# Shaping a nanobody against the ribonuclease P protein

The target is the protein component of ribonuclease P, a tRNA-processing enzyme, from Thermodesulfobium; the sequence used may be just one domain. The site is largely helical and mixes aromatic and aliphatic side chains with several positively charged ones.

Target sequence: MIHKSALISNSKEILRVFNSKKREGHYVNIFYRPSLYSRVCVIVSKKVSKSSVKRNYMKRFIKSFFIMDFLYNTDRRNFFDIIILVKKPFCKTNKGEVYQELKRLCKDL

Starting nanobody (VHH): DVQLQESGGGLVQAGGSLRLSCAASGSFLDMFNVGWWRQAPGKEREFVARIITPDLIILADSVKGRFTISIDSAENTLALQMNRLKPEDTAVYYCFAFDDRLYWGQGTQVTVSS

Modelled complex:
């Protein structure tokens, strides 16, 4: 589980990130705002999938991206509060496309 | 909690090969972002190789063309085949895997002599 200090848990902070910079993909949108250390909020609504098991799978996969490519990326010098909003469902067969999309959306951050 | 145990480290001459293995208490196929980090004396840990999906593997630039990472699903082991080893590959190598959080093992020493 991601450490609580790496999670955006306050609704006012989440709103500030939503009103900041945005990049759009096919499966996900990202919203990001400069910060002292990187934090994440992963959103998968019931409109994307009614199955809580499937929503949790998608959240866990995206959190693994955040952990490896933001928190443990030793080359990173810029930090962000980031929202990763899932727009279309994905599963084990196409999650690789989602990972590549996330890397593309986060390029040069 | 996932438990990870590395094996296969040792001393090898430059140009040689080693194969590292990692056993896990849970299935690697049910985990995300499984792979290997390494840490040389006095340096930060650095990524070596990661499997995102069977068809999406990420390698550090310094090991591309020399190292290969794979999962043996029948034995539930994660392997790192290291070829054309260089003295700068000398480090402790750690297996890692993400399930509900990031786990890693105790490490195995690889020493490459010139």
């Amino acid at each position: 589980m991601i450490h609580k200090s790496a999670l955006i848990s306050n609704s006012k902070e989440i709103l500030r990130v939503f009103n900041s910079k945005k990049r759009e993909g096919h499966y996900v949108n990202i919203f990001y705002r400069p910060s002292l250390y990187s934090r994440v909020c992963v959103i998968v609504s019931k409109k994307v999938s009614k199955s809580s098991v499937k929503r949790n799978y998608m959240k866990r996969f995206i959190k693994s991206f955040f952990i490896m490519d933001f928190l443990y990326n030793t080359d990173r010098r810029n930090f962000f509060d980031i929202i990763i909003l899932v727009k279309k469902p994905f599963c084990k067969t196409n999650k690789g496309e989602v990972y590549q999309e996330l890397k593309r959306l986060c390029k040069d951050l | 909690d996932v438990q990870l145990q590395e094996s296969g480290g040792g001393l090898v001459q430059a140009g040689g090969s080693l194969r590292l293995s990692c056993a896990a208490s849970g299935s690697f196929l049910d985990m995300f972002n499984v792979g290997w980090w390494r840490q040389a004396p006095g340096k930060e840990r650095e990524f070596v190789a990661r499997i995102i999906t069977p068809d999406l593997i990420i390698l550090a630039d310094s090991v591309k063309g020399r190292f290969t990472i794979s999962i043996d699903s029948a034995e539930n082991t994660l392997a790192l085949q290291m070829n054309r080893l260089k003295p700068e590959d000398t480090a402790v190598y750690y297996c890692f895997a993400f399930d509900d959080r990031l786990y890693w093992g105790q490490g195995t020493q690889v020493t490459v002599s010139s």

Residues are numbered sequentially along each chain, without an antibody numbering scheme. All structures and changes in binding here are computed by a model that evaluates predicted interfaces, and none is measured. Each round makes one or more substitutions in the template, meaning the best design so far.

## Round 1: T53S

Thr53, in the binder's CDR2 loop, rests against target Lys95. What happens when T53S removes its methyl group?

Predicted affinity is higher, and this design becomes the template. Serine keeps the Lys95 contact, while binder Asn33 gains a hydrogen bond to the backbone of target Ser64. The smaller residue may let the neighboring loops settle more comfortably.

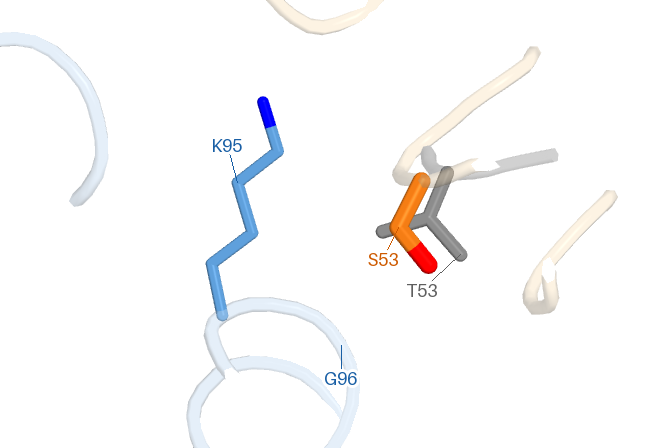
T53S beside target Lys95 and Gly96, with the old side chain gray, the new one orange and target residues blue. These views use one predicted model apiece and draw its polar contacts as dashes; the text follows the consensus of the predictions, so the two can differ.

## Round 2: F32L

In CDR1, Phe32 lies against target Tyr57, Arg60 and Phe61. Can leucine stand in for the ring?

The modelled interaction gets much weaker, so the template is unchanged. Leu32 reaches the same residues and new contacts appear nearby, but binder Asn33 loses its hold on target Met68, Tyr99 and the Ser64 backbone. The cost may come from disturbing this neighbor more than from leucine itself.

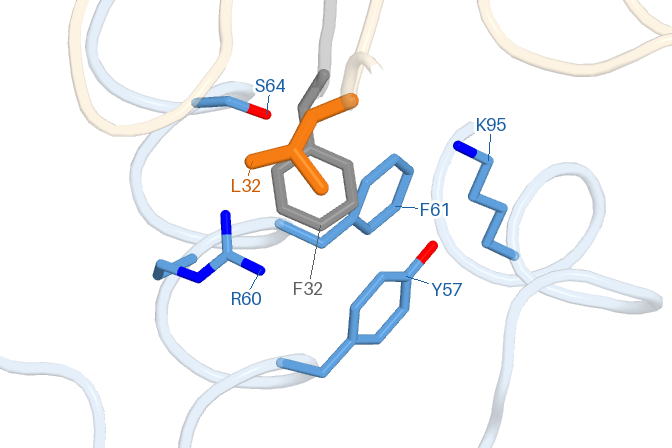
F32L among target Tyr57, Arg60, Phe61, Ser64 and Lys95.

## Round 3: N33D/L56F/R101L/L102V

Binder Asn33 hydrogen-bonds to target Ser64 and Tyr99, and Leu56 touches target Gly96, Tyr99 and Gln100. In CDR3, Arg101 meets target Met1, and Leu102 meets target Met68 and Tyr72. How does replacing all four fare?

The result is a poorer predicted binder and is set aside. Phe56 reaches target Phe61 and Lys95, but Asp33 bonds only to Ser64, Leu101 hardly makes contact, and Val102 loses Tyr72. These losses plausibly outweigh the gains, though no single substitution can be blamed.

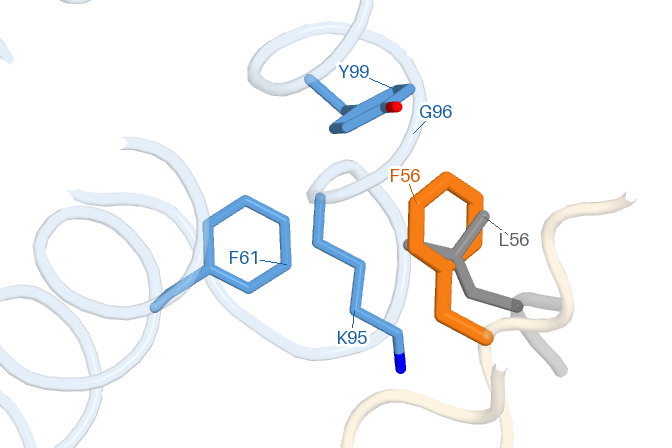
L56F near target Phe61, Lys95, Gly96 and Tyr99, with the old binder laid onto the new pose.

## Round 4: I52Q

The binder's Ile52 sits against the rings of target Phe61 and Tyr99. How does glutamine's polar amide do there?

Predicted affinity is far lower, and isoleucine stays. The model cannot place this variant reliably, so its contacts are unknown. An amide is probably costly to bury against aromatic rings, where it gives up hydrogen bonds to water.

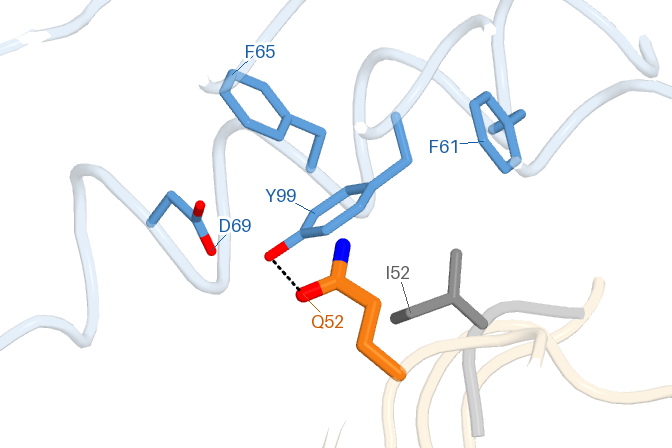
I52Q with target Phe61, Phe65, Asp69 and Tyr99.

## Round 5: N33F/I52Y/R101Y/L102V

Aromatic rings replace binder Asn33, which bonds to target Ser64 and Tyr99, Ile52, beside target Phe61 and Tyr99, and Arg101, beside target Met1. Binder Leu102, on target Met68 and Tyr72, shortens. What does this redistribution of bulk do?

It is predicted to destabilize the complex greatly and is dropped. No dependable pose emerges. Crowding around Tyr99 and the loss of the asparagine's hydrogen bonds are possible causes.

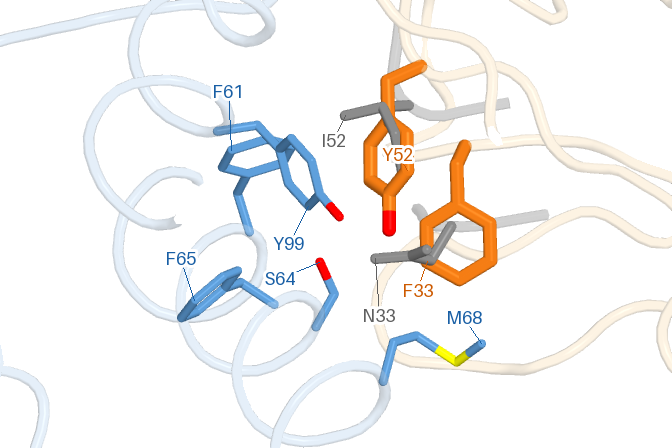
N33F and I52Y with target Phe61, Ser64, Met68 and Tyr99.

## Round 6: R50I/I52T/D99L/D100T

Binder Arg50 and Asp99 form salt bridges with target Asp69 and Arg60, respectively. Binder Ile52 covers target Phe61 and Tyr99, while Asp100 grazes target Met1. What follows from removing three charges and putting threonine at 52?

The set is expected to hurt badly, and the template stands. The binding geometry is uncertain, but the substitutions remove both charge pairing and hydrophobic surface, and either could matter.

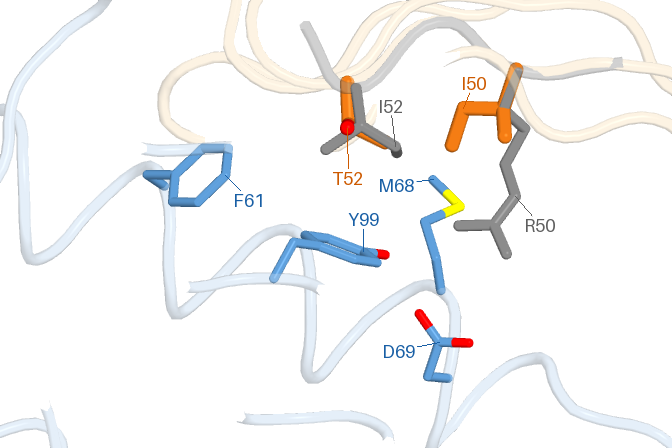
R50I and I52T near target Phe61, Met68, Asp69 and Tyr99, with the variant laid onto the earlier pose.

## Round 7: D30K/L56I/F98P/D99R

Target Arg60 lies near binder Asp30 and pairs with binder Asp99. The binder's Phe98 spans target Arg60, Lys63, Ser64 and Ile67, and its Leu56 meets target Gly96, Tyr99 and Gln100. How do two charge reversals, a proline and an isoleucine combine?

They make a much poorer predicted binder, with no trustworthy pose, and are discarded. The new positive charges may repel Arg60, and proline probably cannot cover the surface that phenylalanine does.

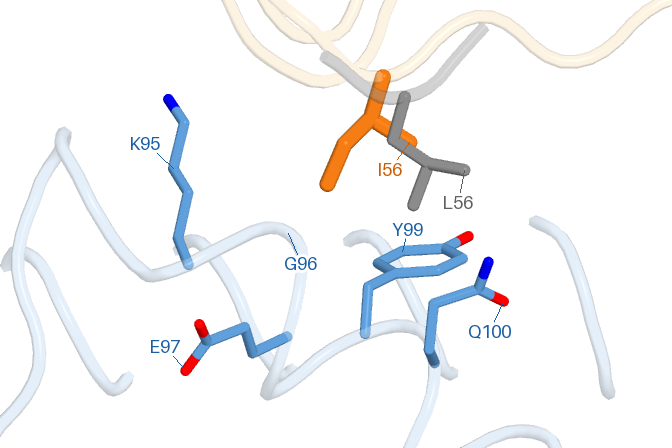
L56I near target Gly96, Tyr99 and Gln100, with the variant laid onto the earlier pose.

## Round 8: R101D

Binder Arg101 leans on Met1 at the target's amino terminus. What if its charge alone is reversed?

The modelled interaction gets weaker, so arginine remains. Asp101 still touches Met1 and adds hydrogen bonds to the backbone of target Met1 and Ile2. These contacts do not explain the decline, a reminder that extra hydrogen bonds need not improve a design.

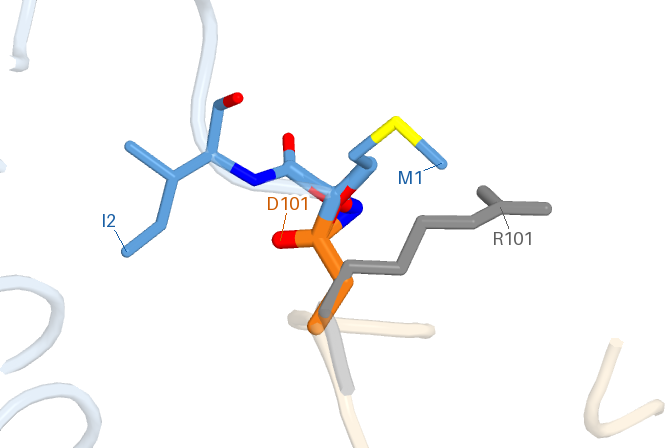
R101D beside target Met1 and Ile2.

## Round 9: L29D/F32L/N33Q/I58L

Binder Leu29 has no steady partner, and Ile58 only brushes target Tyr99 and Lys103. Binder Phe32 contacts target Tyr57, Arg60 and Phe61, while Asn33 links target Ser64, Met68 and Tyr99. How does F32L behave in this company?

Together, the substitutions are predicted to stabilize the complex, and all four enter the template. Gln33 preserves the asparagine's contacts, and Leu32 adds target Ser64. Target Lys92 now hydrogen-bonds to the backbone of binder Asp29 and forms a salt bridge with binder Asp30, although some packing on target Tyr72 and Lys63 is lost.

Perhaps the longer glutamine maintains bonds that asparagine loses beside leucine in round 2. Its contribution is not isolated, but the value of F32L evidently depends on context.

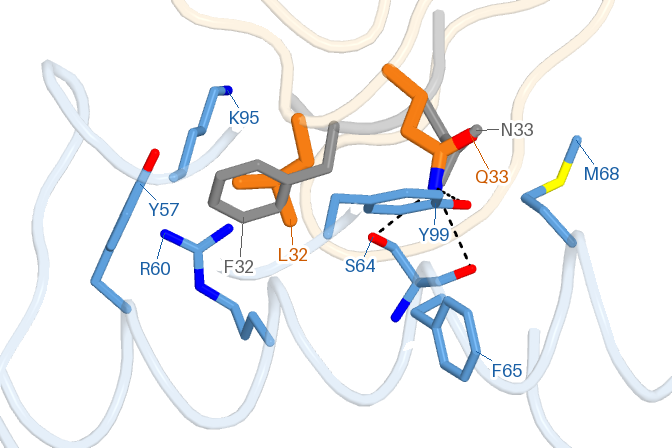
N33Q and F32L with target Tyr57, Arg60, Ser64, Met68 and Tyr99.

## Round 10: L32I/R50K/I52G/F98Y

Binder Leu32 and Ile52 both touch target Phe61, Arg50 engages target Met68, Asp69 and Tyr99, and Phe98 lies on target Ser64 and Ile67. What comes of three conservative swaps plus a glycine?

Predicted affinity drops sharply, the pose is unresolved, and none is kept. Deleting the side chain at 52 is a natural suspect, though the milder changes could contribute.

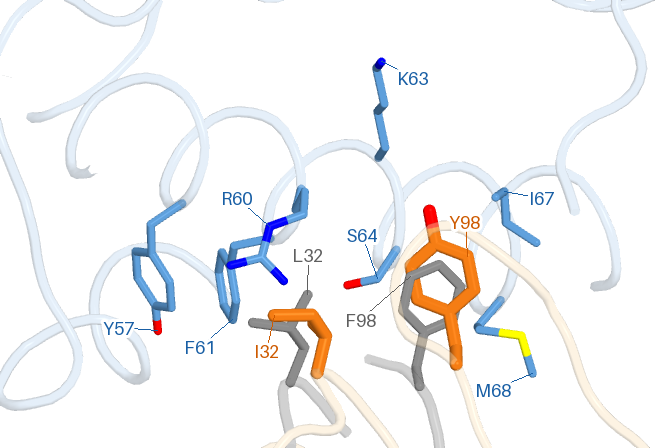
L32I and F98Y with target Tyr57, Arg60, Phe61, Ser64 and Ile67.

## Round 11: L32H

The binder's Leu32 nestles among target Tyr57, Arg60, Phe61 and Ser64. Does a polar ring suit this spot?

Predicted affinity is about the same, and the template keeps leucine. His32 retains Tyr57, Arg60 and Phe61, and its backbone bonds to target Lys95. A compact ring seems able to supply comparable packing.

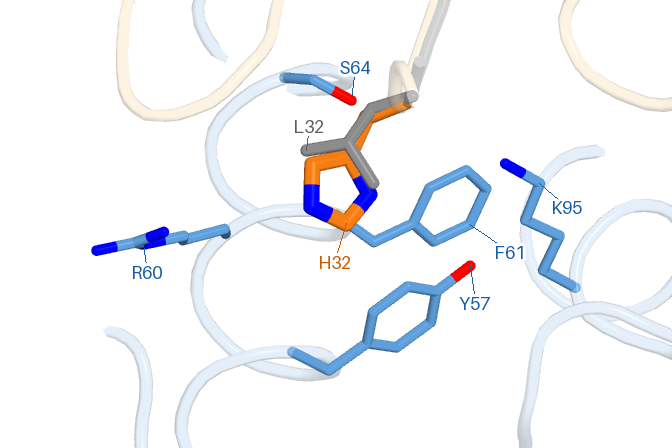
L32H among target Tyr57, Arg60, Phe61, Ser64 and Lys95.

## Round 12: L32R

Binder Leu32 is replaced again, in the same patch around target Arg60 and Phe61. What about arginine?

This substitution is expected to hurt severely and is rejected. With no reliable pose, the reason is a guess: a long cation may fit poorly near target Arg60 and Lys95, whereas histidine is compact and mostly neutral.

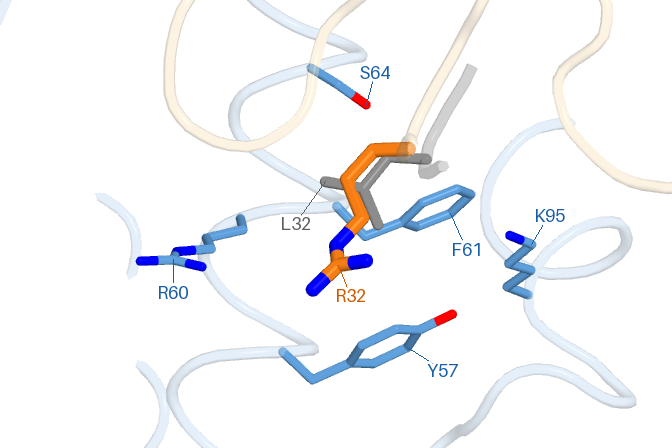
L32R among target Tyr57, Arg60, Phe61, Ser64 and Lys95.

## Round 13: S53M

Binder Ser53 now only skims target Lys95 and Gly96. What does a long, flexible methionine do here?

It yields a far poorer predicted binder, leaving serine in place. Met53 scarcely reaches Lys95. Other CDR2 residues gain contacts, but CDR1 loses its bonds to target Lys92 and its packing on target Phe61, suggesting that the binder shifts at that loop's expense.

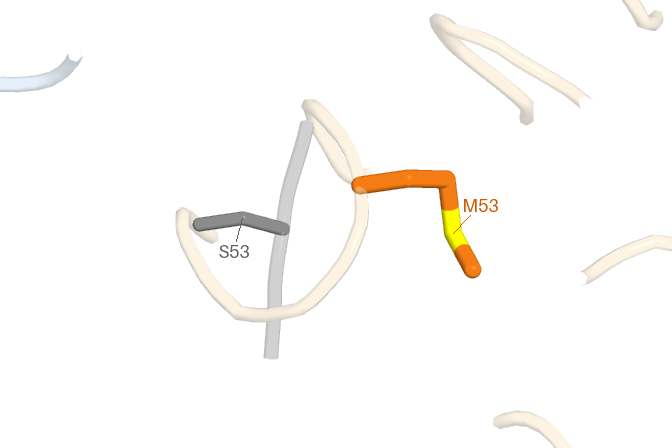
S53M with the old binder laid onto the new pose and no target residue close enough to draw.

## Round 14: D99E

Binder Asp99 pairs with target Arg60. Does it matter if the same charge sits on a longer side chain?

The modelled interaction is essentially unchanged, and aspartate stays. Glu99 meets Arg60 through a backbone hydrogen bond instead, which suggests that the salt bridge contributes little.

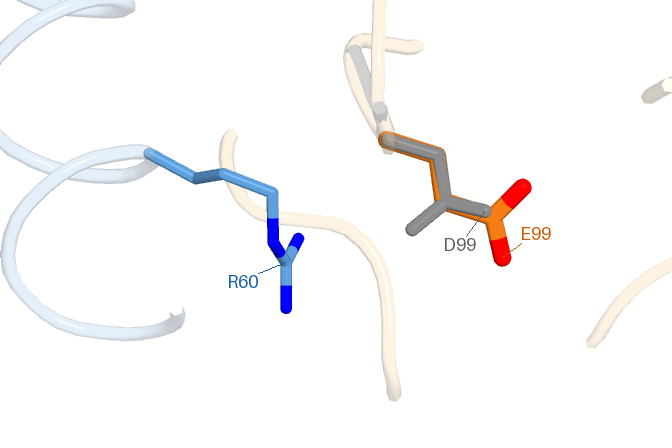
D99E beside target Arg60.

## Round 15: I52L

Binder Ile52 still lies on target Phe61 and Tyr99. Is its isomer leucine interchangeable with it?

The swap is predicted to destabilize the complex strongly and is not adopted. Leu52 touches both rings and bonds to target Lys95 through its backbone, yet CDR1 loses its links to target Lys92, and binder Leu32 leaves target Ser64. Isoleucine's branching may help set how the whole binder sits.

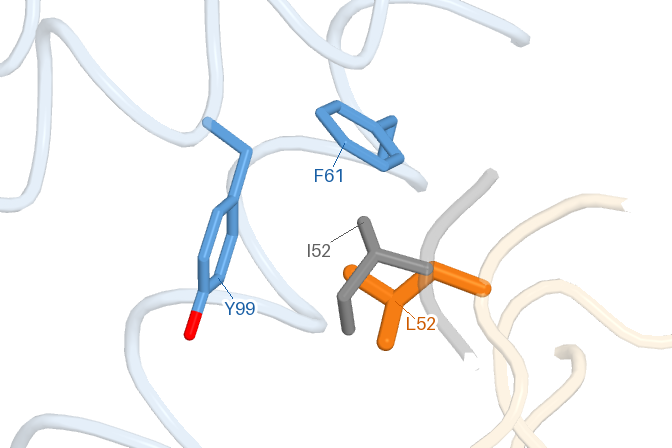
I52L against target Phe61 and Tyr99.

## Round 16: S53Y

Binder Ser53 has only glancing contact with target Lys95 and Gly96. How does a large aromatic residue compare?

Predicted affinity is lower, so the template holds. Tyr53 lies against target Lys92 and makes a backbone hydrogen bond to Lys95, while binder Arg101 loses target Met1. The local gains do not account for the result, though fitting the ring may carry a cost.

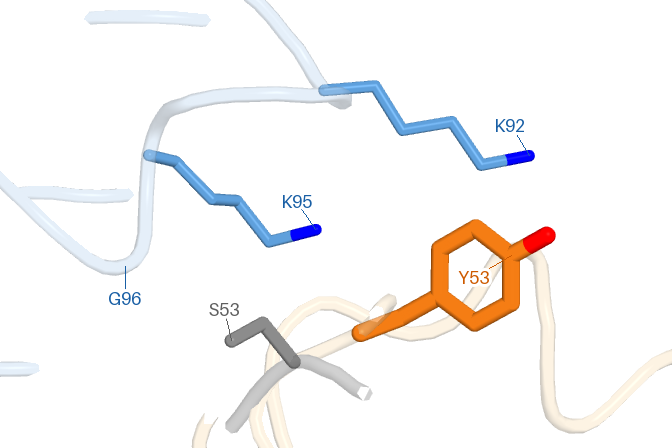
S53Y with target Lys92, Lys95 and Gly96.

## Round 17: D30V/I52N/S53Y/L56T

Binder Asp30 pairs with target Lys92, Ile52 and Leu56 both contact target Tyr99, and Ser53 sits near target Lys95. What happens when tyrosine returns with changes to the other three?

The modelled interaction becomes far weaker, without a clear pose, and the set is abandoned. Removing the acid and putting polar groups at two hydrophobic contacts are plausible causes that cannot be separated.

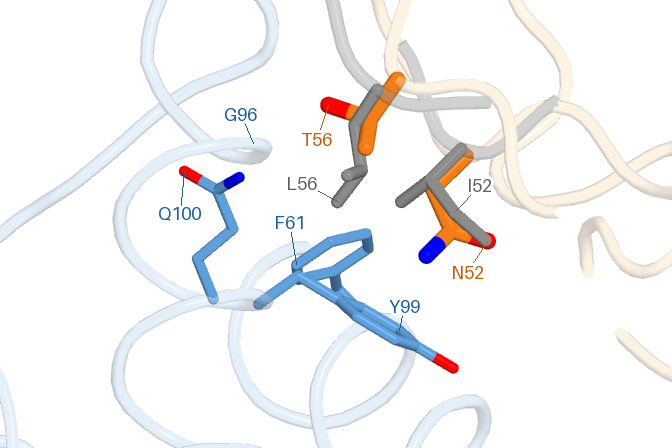
I52N and L56T near target Phe61, Gly96, Tyr99 and Gln100, with the variant laid onto the earlier pose.

## Round 18: S53P

Binder Ser53, at the edge of target Lys95 and Gly96, precedes the binder's Pro54. What does a second proline do to the loop?

It is expected to help, and S53P joins the template. The Pro53 backbone accepts a hydrogen bond from Lys95, binder Ile52 gains packing on that lysine, and binder Leu58 settles against target Tyr99. Since Tyr53 also makes a backbone bond to Lys95, the advantage more likely comes from shaping the loop with little added bulk.

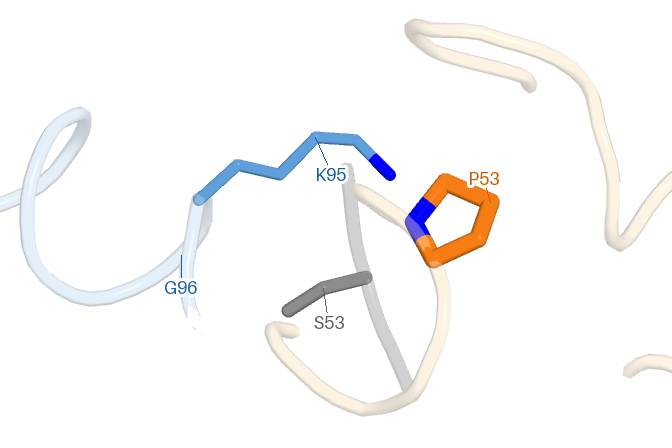
S53P beside target Lys95 and Gly96.

## Round 19: D99L

Binder Asp99 now contacts target Arg60 through a backbone hydrogen bond. What if leucine removes its charge altogether?

Predicted affinity hardly moves, and the template keeps aspartate. Leu99 only grazes Arg60, and binder Leu32 loses target Ser64. As in round 14, pairing with Arg60 appears dispensable.

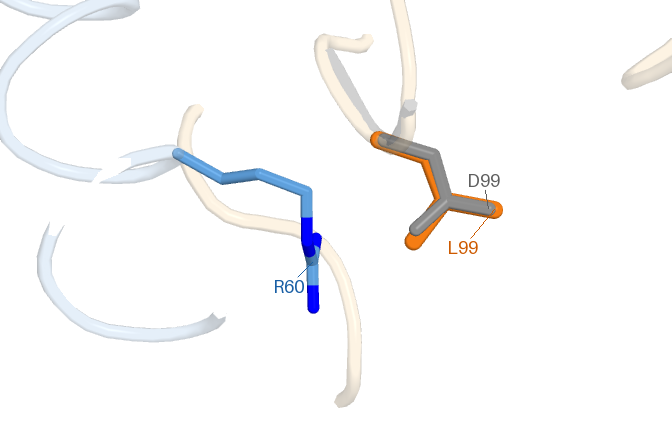
D99L beside target Arg60.

## What the predictions favor

The best design comes from round 18. It carries L29D/F32L/N33Q/T53P/I58L relative to the start and is a far better predicted binder, with a confidently modelled interface.

Its sequence: DVQLQESGGGLVQAGGSLRLSCAASGSFDDMLQVGWWRQAPGKEREFVARIIPPDLILLADSVKGRFTISIDSAENTLALQMNRLKPEDTAVYYCFAFDDRLYWGQGTQVTVSS

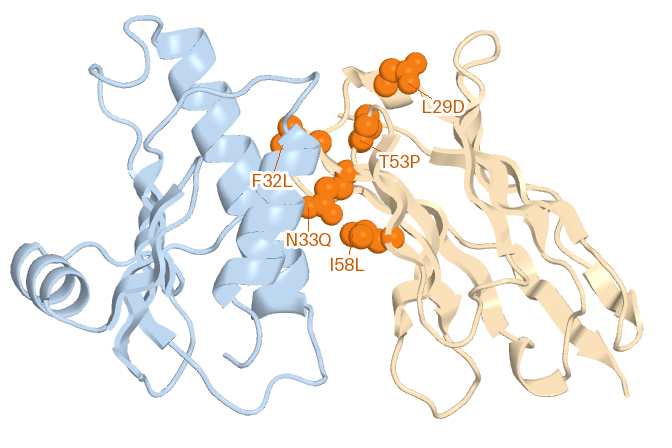
The whole final complex, with the target pale blue, the binder pale orange and side chains that differ from the start as orange spheres.

The predictions favor closely fitted hydrophobic cover over target Phe61, Met68 and Tyr99. Binder Ile52 is the clearest case, since every variant that replaces it fares far worse, even with leucine. Binder Leu56, Leu58, Phe96, Phe98 and Leu102 extend this cover, although none is tested alone.

Polar contacts accompany that packing. The favored designs have an amide at binder position 33 linking target Ser64 and Tyr99, and binder Arg50 pairing with target Asp69. The best also pairs binder Asp30 with target Lys92. Support for all three comes from contacts and grouped substitutions, so it is less direct.

At binder position 32, leucine or histidine serves given suitable neighbors, while position 53 favors a compact residue, proline above serine. Binder position 99 is permissive. The predictions argue against arginine at 32, methionine or tyrosine at 53, aspartate at 101, and CDR2 changes that gain local contacts while pulling CDR1 away from target Lys92.